# Tuning an antibody Fv against a DUF6950 family protein

The target is a DUF6950 family protein from Sedimenticola selenatireducens, and the sequence used may be a single domain of it. The binding site combines helices and loops, with hydrophobic, acidic and basic side chains.

Target sequence: MMRLDGWEKRLMELLQAAHDRPFEWGNHDCALFAAAGVLAITGNDVAADVRGHYSSAKGALKVLKTLGMADLESATTHLLGNPVDTRLAGRGDVVLVETANGPTLAICAGIYAFAPGEKGSIAMARHAWRNAWKVG

Starting design: VH: QVQLVQSGAEVKKPGSSVKVSCKASGYTFTISKIHWVRQAPGQGLEWIGYIYPLLDSIEYNQKFKDKATITADESTNTAYMELSSLRSEDTAVYYCARSRSGRYYWGQGTLVTVSS VL: DIQMTQSPSTLSASVGDRVTITCSASSSLLALHWYQQKPGKAPKLLIYTTSKLQSGVPARFSGSGSGTEFTLTISSLQPDDFATYYCHQNYSPHQTFGQGTKVEVK

The two are predicted to dock like this:
């Protein structure tokens, strides 16, 4: 998949709109936010068939199982290709970040990657990134 | 290769019901949503609802929740929409559409005419 | 539900004209789709995900926009392009269409 002309502005607008938007399973969670990044940057809506179809962590896992995916890392690799070294992640790429609640997906914005948190976006520094996928 | 073939035009009296079929081929039926969309004469497109067999999910536009019933038969790869208590304002072309990556692939449409 | 408003509702144009149709959403969208419909026919996908051209669609069609404002442009109108155009959002489970823009012969 290729990046769209003007992807930088689309990414900036996505990040700005998400800043105060609270986490919500099935509408604004780490996987759907990463997919929204892919959509904004490349025009490919990789989450179109799952958005709105779960409302909990257990529901999310059931959807992954029904689609034949073991976890978020497997699903991301299936959609975006093999991961790369996190030092190669640039703006708009997807990263996997280790957190106290387990691994989570985030959008790289440069120095930080962002994911939905309870009261809005949370920033996660590069040293916490475990995997990266090029977008486009 | 994806085809959605709808049942033929219907002429119905007020108060009756009609069941429109939408037979799908060229893809794995269960993995895509089938949407229903109405277009009254000279009017725009109006979303009625969808069925998503993979996740056992059905969703309706609130305007149509007491008018339309959407079902599917996976053994025949066919979706159905039943309209109840027909009125003259239900006269419209009714489309089914498969969504793939958020894009609609439309059936040919079924004209339902409700006249007294 | 996300309301979609197209402008203009009707547009009179001549072959060779540059035509621009706008679609405004009541909430910010990441993308939307554009469909063409001719009388007696099902809608046909033209542009998906704001700016991507569907296979078989002539290059004179283009789409752009972000946030709440999106446009469909026909760079040089051809006789085959007189039709009604609809924008469509399917980002949320509840789908919505714009009311349509009819492009007519001037």
């Amino acid at each position: 998949m290729m990046r769209l002309d003007g992807w930088e502005k689309r990414l900036m607008e996505l990040l700005q709109a998400a800043h105060d938007r609270p986490f919500e399973w099935g509408n604004h969670d780490c996987a759907l936010f990463a997919a929204a990044g892919v959509l904004a940057i490349t025009g490919n809506d990789v989450a179109a068939d799952v958005r709105g179809h779960y409302s909990s962590a257990k529901g999310a896992l059931k959807v992954l199982k029904t689609l034949g995916m073991a976890d978020l890392e497997s699903a991301t690799t299936h959609l975006l290709g093999n991961p790369v070294d996190t030092r190669l992640a640039g703006r708009g790429d997807v990263v996997l970040v280790e957190t106290a609640n387990g691994p989570t997906l985030a959008i790289c914005a440069g120095i930080y990657a962002f994911a939905p948190g309870e009261k809005g976006s949370i920033a996660m520094a590069r040293h916490a990134w475990r995997n990266a996928w090029k977008v486009g | 290769q994806v085809q959605l073939v709808q049942s033929g035009a219907e002429v119905k009296k007020p108060g009756s019901s009609v069941k429109v079929s939408c037979k799908a081929s060229g893809y794995t039926f269960t993995i895509s949503k089938i949407h229903w969309v109405r277009q009254a004469p000279g009017q725009g497109l109006e979303w009625i609802g969808y069925i998503y067999p993979l996740l056992d999910s059905i969703e309706y536009n609130q305007k149509f929740k007491d008018k339309a019933t959407i079902t599917a038969d996976e053994s025949t790869n066919t979706a159905y929409m039943e309209l109840s208590s027909l009125r003259s304002e239900d006269t419209a072309v009714y489309y089914c559409a498969r969504s793939r990556s958020g894009r609609y692939y439309w059936g040919q449409g079924t004209l339902v005419t409700v006249s007294s | 539900d996300i309301q979609m408003t197209q402008s203009p509702s009707t547009l009179s144009a001549s072959v060779g004209d540059r035509v621009t149709i706008t679609c405004s959403a009541s909430s910010s969208l990441l993308a939307l789709h554009w469909y063409q419909q001719k009388p007696g026919k099902a809608p046909k996908l033209l542009i998906y995900t704001t700016s991507k051209l569907q296979s078989g669609v002539p290059a004179r069609f283009s789409g752009s926009g972000s946030g709440t404002e999106f446009t469909l442009t026909i760079s040089s109108l051809q006789p085959d392009d007189f039709a009604t155009y609809y924008c469509h959002q399917n980002y949320s489970p509840h789908q919505t269409f714009g009311q349509g823009t009819k492009v007519e012969v001037k």

The binder is an antibody Fv, numbered sequentially along each chain. All structures and binding outcomes here come from computation, not measurement. Each mutant is made from, and compared with, the best design so far, called the template.

## Mutant 1

Q: What happens with heavy-chain L55→F and light-chain L30→G?

A: Predicted affinity falls sharply. In the template, L55 in CDR-H2 rests against target H53, while L30 in CDR-L1 covers a hydrophobic patch formed by target L14, A36 and L39. Glycine has no side chain to cover that patch, and phenylalanine adds bulk. Either could be responsible, as the mutant cannot be placed reliably. The starting design remains the template.

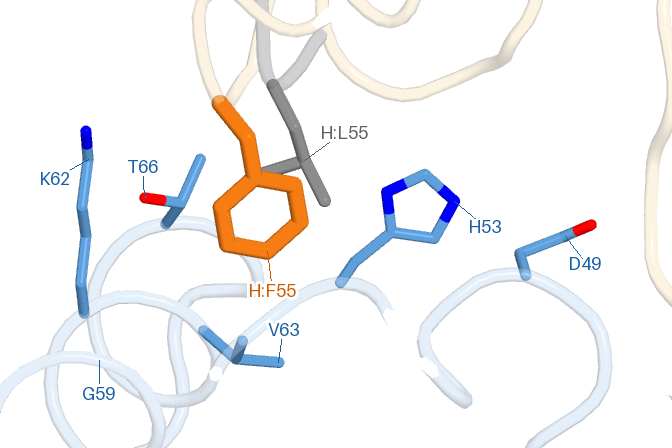
Heavy-chain L55→F near target H53, K62 and V63, with the old side chain gray, the new one orange and target residues blue. These views use one predicted model apiece and draw its polar contacts as dashes; the text follows the consensus of the predictions, so the two can differ.

## Mutant 2

Q: How does light-chain P93→E fare?

A: It is a much poorer predicted binder and is dropped. P93 in CDR-L3 only grazes target R51 and G52, and the mutant has no dependable binding geometry. Negative charge may be unwelcome here, but such faint contacts do not explain the size of the loss.

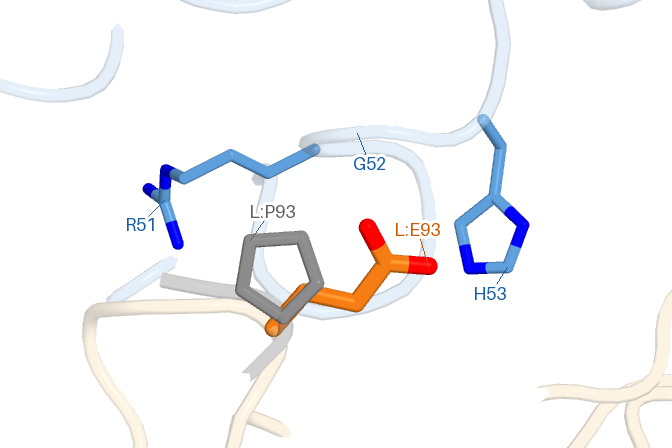
Light-chain P93→E beside target R51, G52 and H53.

## Mutant 3

Q: What follows from heavy-chain Y52→F, L54→Y and S101→N?

A: The mutant underperforms in silico. In CDR-H2, Y52 lies against target D49 and H53 and hydrogen-bonds to the D49 backbone, while L54 meets target T66. S101 in CDR-H3 skims target D45, A48 and D49. Losing the Y52 hydroxyl or enlarging residue 54 could matter, but the mutant's placement is too uncertain to tell. The template stays.

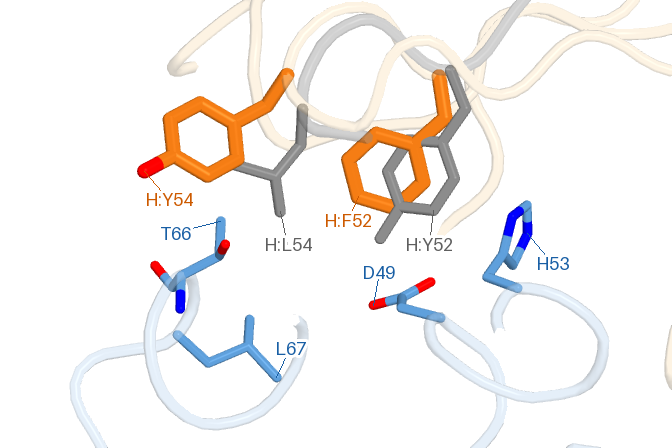
Heavy-chain L54→Y and Y52→F, laid onto the template's pose, near target D49, H53 and T66.

## Mutant 4

Q: What is the effect of heavy-chain R100→K?

A: The predicted effect is positive. R100 in CDR-H3 has no lasting contact with the target, whereas lysine forms a salt bridge with target D49. Light-chain K52 also picks up target L4. Both side chains are positively charged, so the gain probably reflects how well the compact lysine tip reaches the carboxylate. This mutant becomes the template.

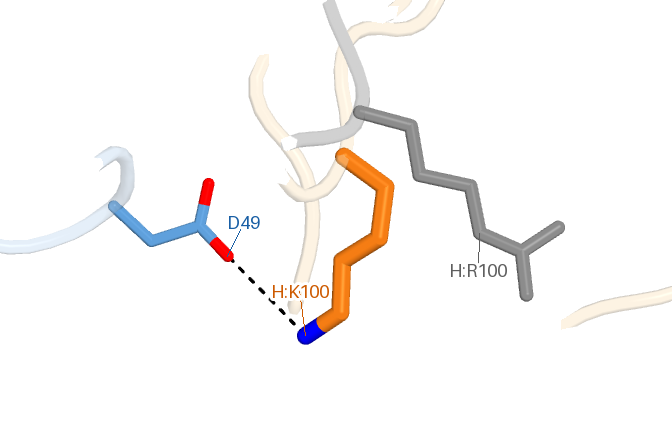
Heavy-chain R100→K with target D49.

## Mutant 5

Q: How do heavy-chain K33→R and light-chain Y91→W perform together?

A: They underperform badly in silico and are discarded. K33 in CDR-H1 touches and hydrogen-bonds to target H53. Y91 in CDR-L3 lies against target L39 and R51, and its backbone bonds to R51. Both replacements are bulkier and may crowd the interface, though no trustworthy model of the complex emerges to confirm it.

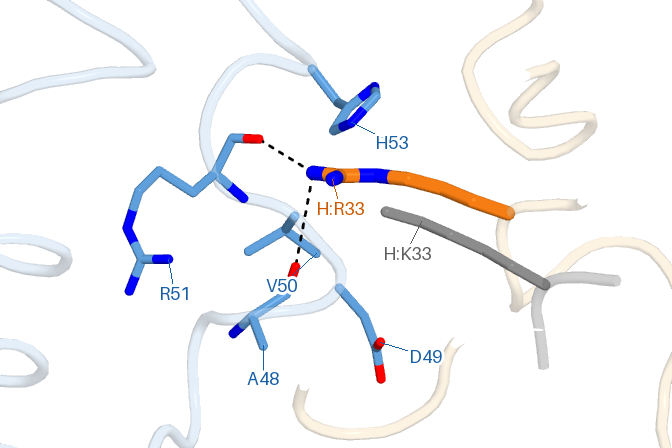
Heavy-chain K33→R near target D49, R51 and H53.

## Mutant 6

Q: What comes of heavy-chain L55→A and G102→D with light-chain Y91→R?

A: The predicted effect is strongly negative. The mutations shorten L55, which meets target H53 and T66, and replace the Y91 ring beside target L39 and R51 with a positive charge. They also put an acid at position 102 in CDR-H3, where glycine brushes target A48, between target D45 and D49. Lost packing and like-charge repulsion are both plausible, but the mutant's position is unresolved. None is kept.

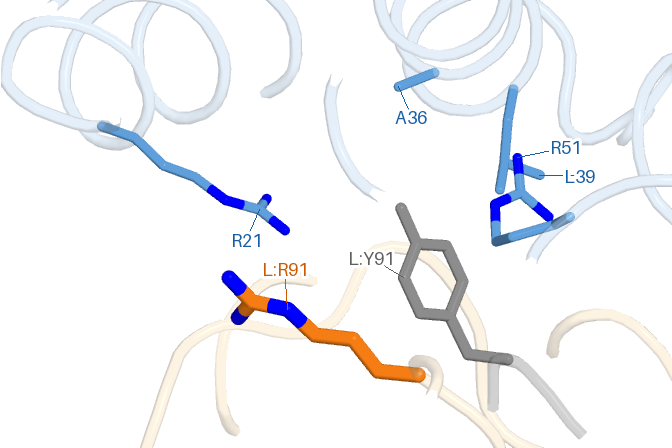
Light-chain Y91→R among target R21, A36, L39 and R51.

## Mutant 7

Q: What do light-chain L30→S and T50→G do?

A: Predicted affinity falls. Serine keeps the contact with target L39 but loses L14 and A36, and glycine in CDR-L2 gives up a faint touch on target R10. Position 30 probably needs a longer side chain to span the patch, although the two mutations are not separated. The template is unchanged.

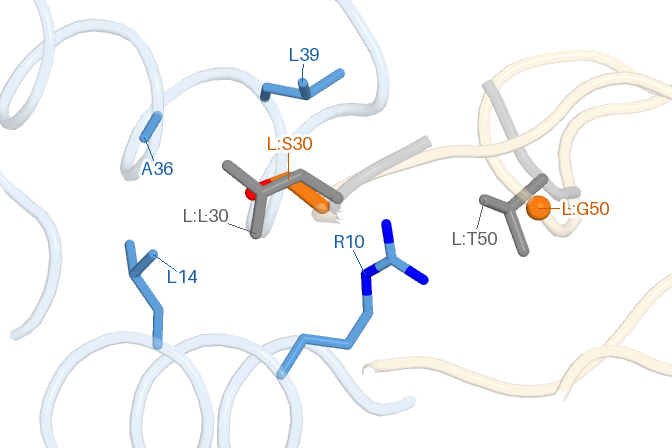
Light-chain L30→S and T50→G near target R10, L14, A36 and L39.

## Mutant 8

Q: How does heavy-chain G102→N compare with the template?

A: It outperforms the template in silico and replaces it. Where glycine only brushes target A48, asparagine hydrogen-bonds to target D45. Heavy-chain S101 gains bonds to target D49, and heavy-chain S57 to target H53, while light-chain T49 lets go of target G43 and light-chain K52 of target L4. A neutral hydrogen-bond donor appears to suit this acidic loop.

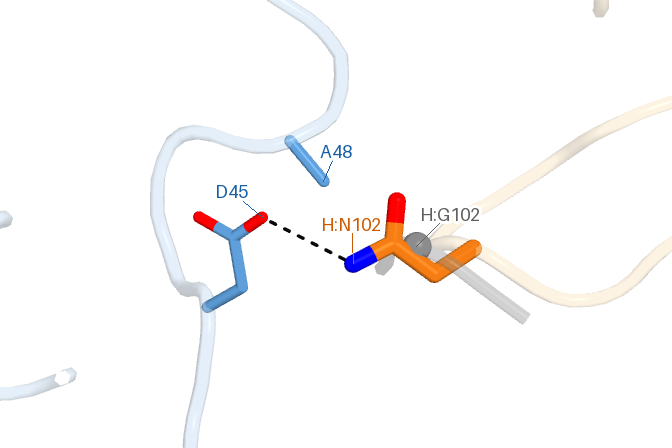
Heavy-chain G102→N beside target D45 and A48.

## Mutant 9

Q: What results from heavy-chain K33→H?

A: This is a poorer predicted binder, so K33 stays. Histidine still touches target H53, but it also meets target G52 and moves its hydrogen bond to the G52 backbone. Heavy-chain Y50 and L55 lose their packing with H53, and heavy-chain Y52 trades its bond to the target D49 backbone for one to H53. The ring may fit awkwardly, but with contacts both gained and lost, the cause is unclear.

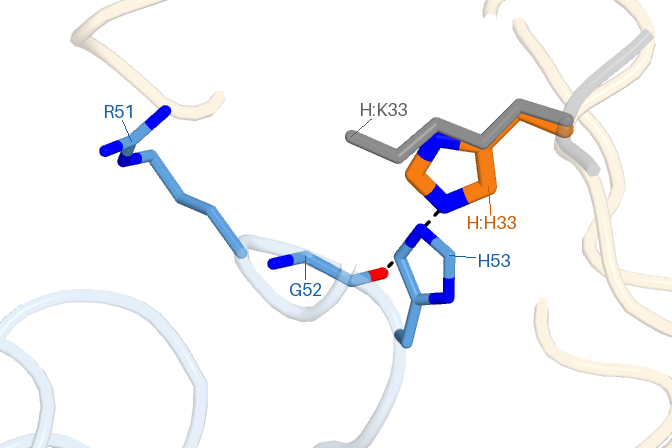
Heavy-chain K33→H near target R51, G52 and H53, with the old binder laid onto the new pose.

## Mutant 10

Q: What happens with heavy-chain L54→I and S101→A plus light-chain K52→R?

A: Predicted affinity falls steeply, and the template stands. L54 contacts target T66, S101 bonds to target D49 through backbone and side chain, and K52 in CDR-L2 bonds to target N44. Alanine removes a hydroxyl, and the other mutations alter shape. With no reliable arrangement for the mutant, none can be singled out.

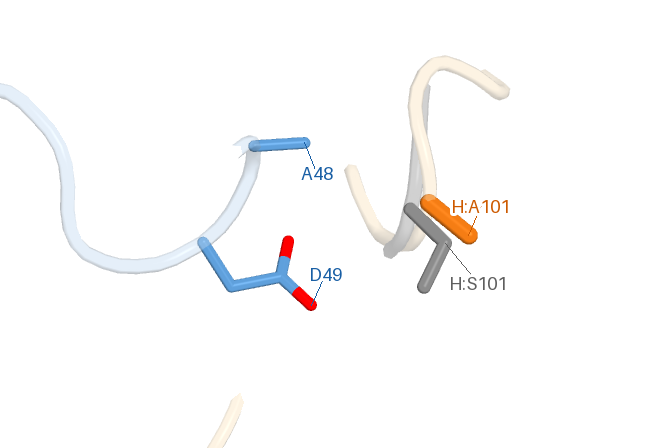
Heavy-chain S101→A, laid onto the template's pose, beside target A48 and D49.

## Mutant 11

Q: How do heavy-chain N102→S and light-chain A31→L fare?

A: The pair makes a far poorer predicted binder and is set aside. Serine preserves the hydrogen bond to target D45. Leucine in CDR-L1 keeps alanine's contact with target L39 and also presses against D45, where a hydrophobic group could hinder solvation of the charge. Heavy-chain S101 loses its side-chain bond to target D49, but bonds to target G43 and R51 return, so the contacts explain little of the drop.

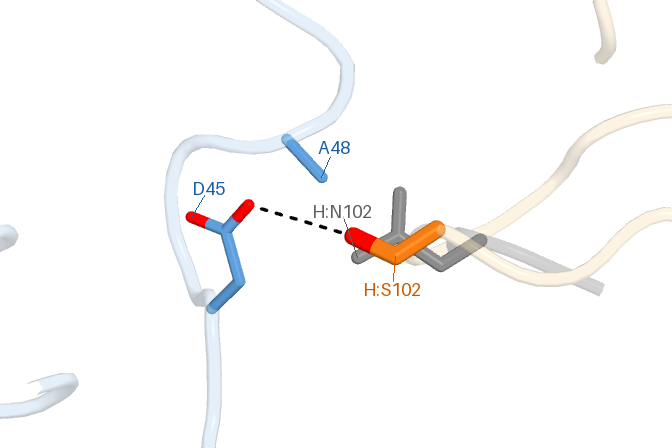
Heavy-chain N102→S beside target D45 and A48.

## Mutant 12

Q: What is the result of heavy-chain K33→T and S101→N?

A: Predicted affinity rises, and both are carried forward. Threonine touches target H53 without lysine's hydrogen bond, and N101 keeps only the backbone bond to target D49. Heavy-chain Y50 gains a bond to the target G52 backbone, and heavy-chain L54 reaches target K62 and V63, while heavy-chain Y52, L55 and S57 each give up a contact. A smaller residue 33 may let CDR-H2 settle differently, but neither mutation can take sole credit. S101→N also appears in mutant 3, so its presence there need not explain that loss.

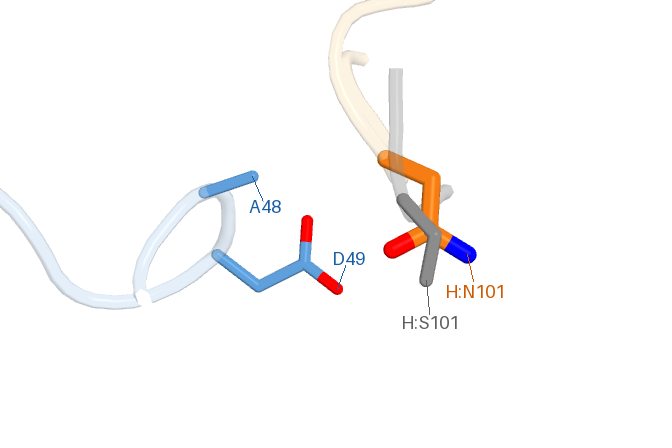
Heavy-chain S101→N beside target A48 and D49.

## Mutant 13

Q: What follows from light-chain L30→Q, S92→Y and P93→K?

A: The mutant is a better predicted binder and becomes the template. L30 touches target A36 and L39 at this stage, whereas glutamine spans target L14, L39 and A40 and bonds to the target R10 backbone. In CDR-L3, Y92 lies against target R21, where serine has no stable contact. K93 replaces proline's glancing contacts with a salt bridge to target E24, packing against target N27 and a backbone bond to it. Heavy-chain L54 loses target K62 and V63.

The mutations share the credit, though the salt bridge suggests why glutamate at position 93 fares badly in mutant 2.

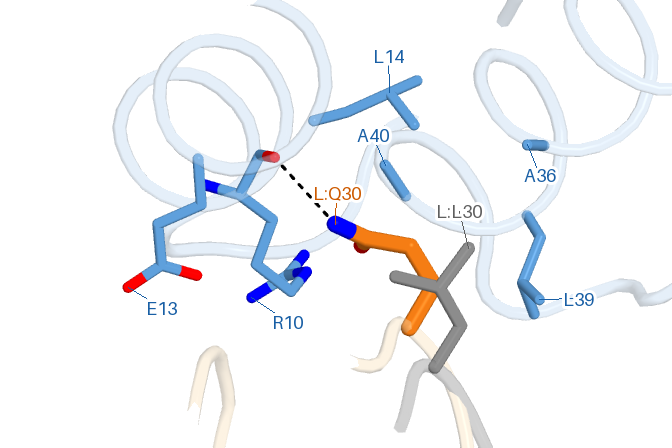
Light-chain L30→Q among target R10, L14, L39 and A40.

## Mutant 14

Q: What do heavy-chain L55→M and S57→G do alongside light-chain Y92→S?

A: They underperform by a wide margin in silico. Methionine retains leucine's contact with target K62 and adds G59. However, G57 loses serine's bond to the target H53 backbone, and S92 no longer reaches target R21. Light-chain Q30 also loses target R10 and L14. These losses probably outweigh new bonds to target N44 and D45, and the template is retained.

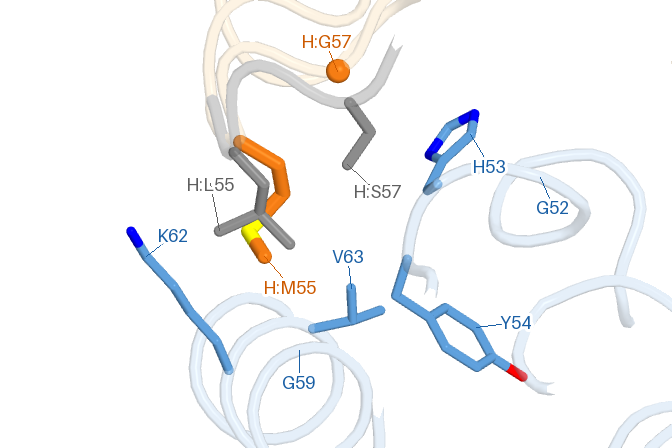
Heavy-chain L55→M and S57→G near target H53, G59 and K62.

## Mutant 15

Q: How does heavy-chain L54→S perform with light-chain N90→S and Y91→F?

A: The predicted effect is large and negative. S54 hardly reaches target T66, which leucine contacts. S90 in CDR-L3 lacks the backbone bond that N90 makes to target R51, and F91 lies against R51 instead of target A36 and L39. Heavy-chain Y50 also shifts from target G52 to H53. Poorer hydrophobic coverage is a plausible cause. None of the mutations is kept.

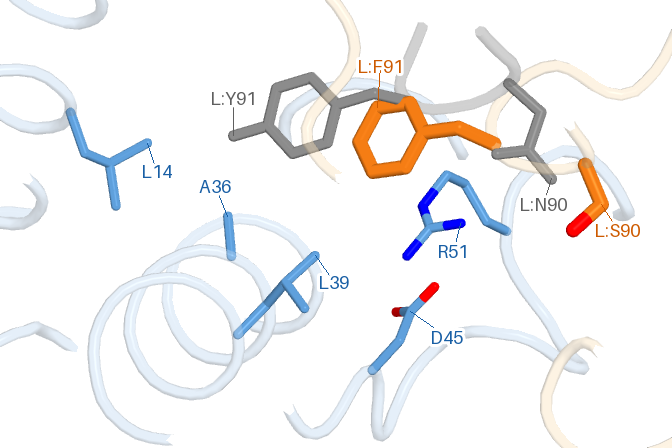
Light-chain Y91→F and N90→S near target A36, L39 and R51.

## Mutant 16

Q: What comes of heavy-chain L55→F with light-chain Y92→W?

A: Predicted affinity falls a long way, and the template holds. F55 meets target H53 and V63 in place of K62, while W92 keeps target R21 and adds N27. Heavy-chain Y50 moves toward H53, heavy-chain S57 loses its bond to the H53 backbone, and light-chain Q30 loses its bond to the target R10 backbone. The larger rings may displace their neighbours, though neither is tested alone.

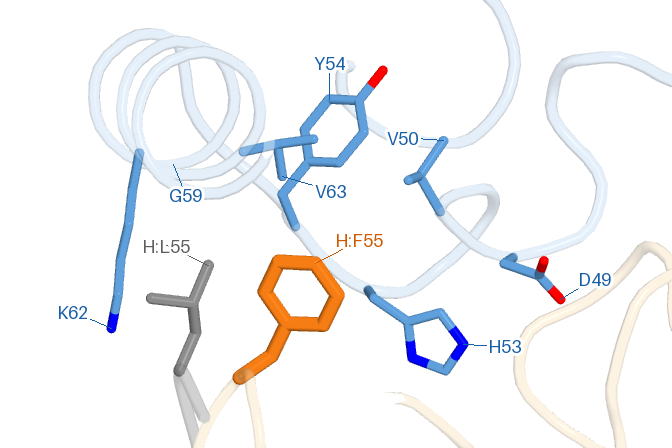
Heavy-chain L55→F near target H53, K62 and V63.

## The best design

Mutant 13 is the best overall, a far better predicted binder than the starting design, with a confidently modelled interface. It carries heavy-chain K33→T, R100→K, S101→N and G102→N, and light-chain L30→Q, S92→Y and P93→K.

Final design: VH: QVQLVQSGAEVKKPGSSVKVSCKASGYTFTISTIHWVRQAPGQGLEWIGYIYPLLDSIEYNQKFKDKATITADESTNTAYMELSSLRSEDTAVYYCARSKNNRYYWGQGTLVTVSS VL: DIQMTQSPSTLSASVGDRVTITCSASSSLQALHWYQQKPGKAPKLLIYTTSKLQSGVPARFSGSGSGTEFTLTISSLQPDDFATYYCHQNYYKHQTFGQGTKVEVK

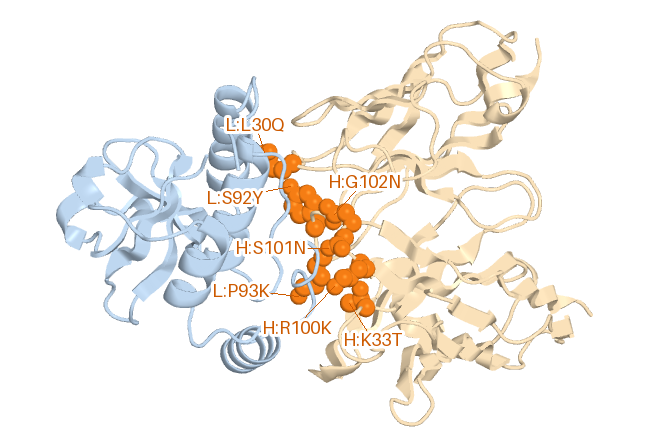
The whole final complex, with the target pale blue, the binder pale orange and side chains that differ from the start as orange spheres.

## What this target wants from a binder

The clearest preferences are at target D49 and D45, where single mutations isolate the gains. The predictions favor heavy-chain lysine at 100 for a salt bridge and asparagine at 102 as a neutral donor, with the backbone of 101 also bonding to D49.

Around target G52 and H53, they favor a compact heavy-chain T33, the tyrosines at 50 and 52, and the hydrogen-bonding S57. Heavy-chain L54 and L55 supply medium-sized hydrophobic contacts with target T66 and K62.

On the light chain, the models favor covering the patch around target L39 with Y91 and a long side chain at 30, such as glutamine. They also favor Y92 against target R21 and a positive charge at 93 for target E24. Light-chain N90, K52 and framework residues S66 and G67 add hydrogen bonds to target R51, G43 and E13.

The predictions disfavor glutamate at light-chain 93 and histidine at heavy-chain 33, each tested alone. On weaker evidence from combined mutations, they also disfavor shrinking light-chain 30, enlarging light-chain 31, placing an acid at heavy-chain 102, and replacing light-chain Y91 or heavy-chain L54 and L55.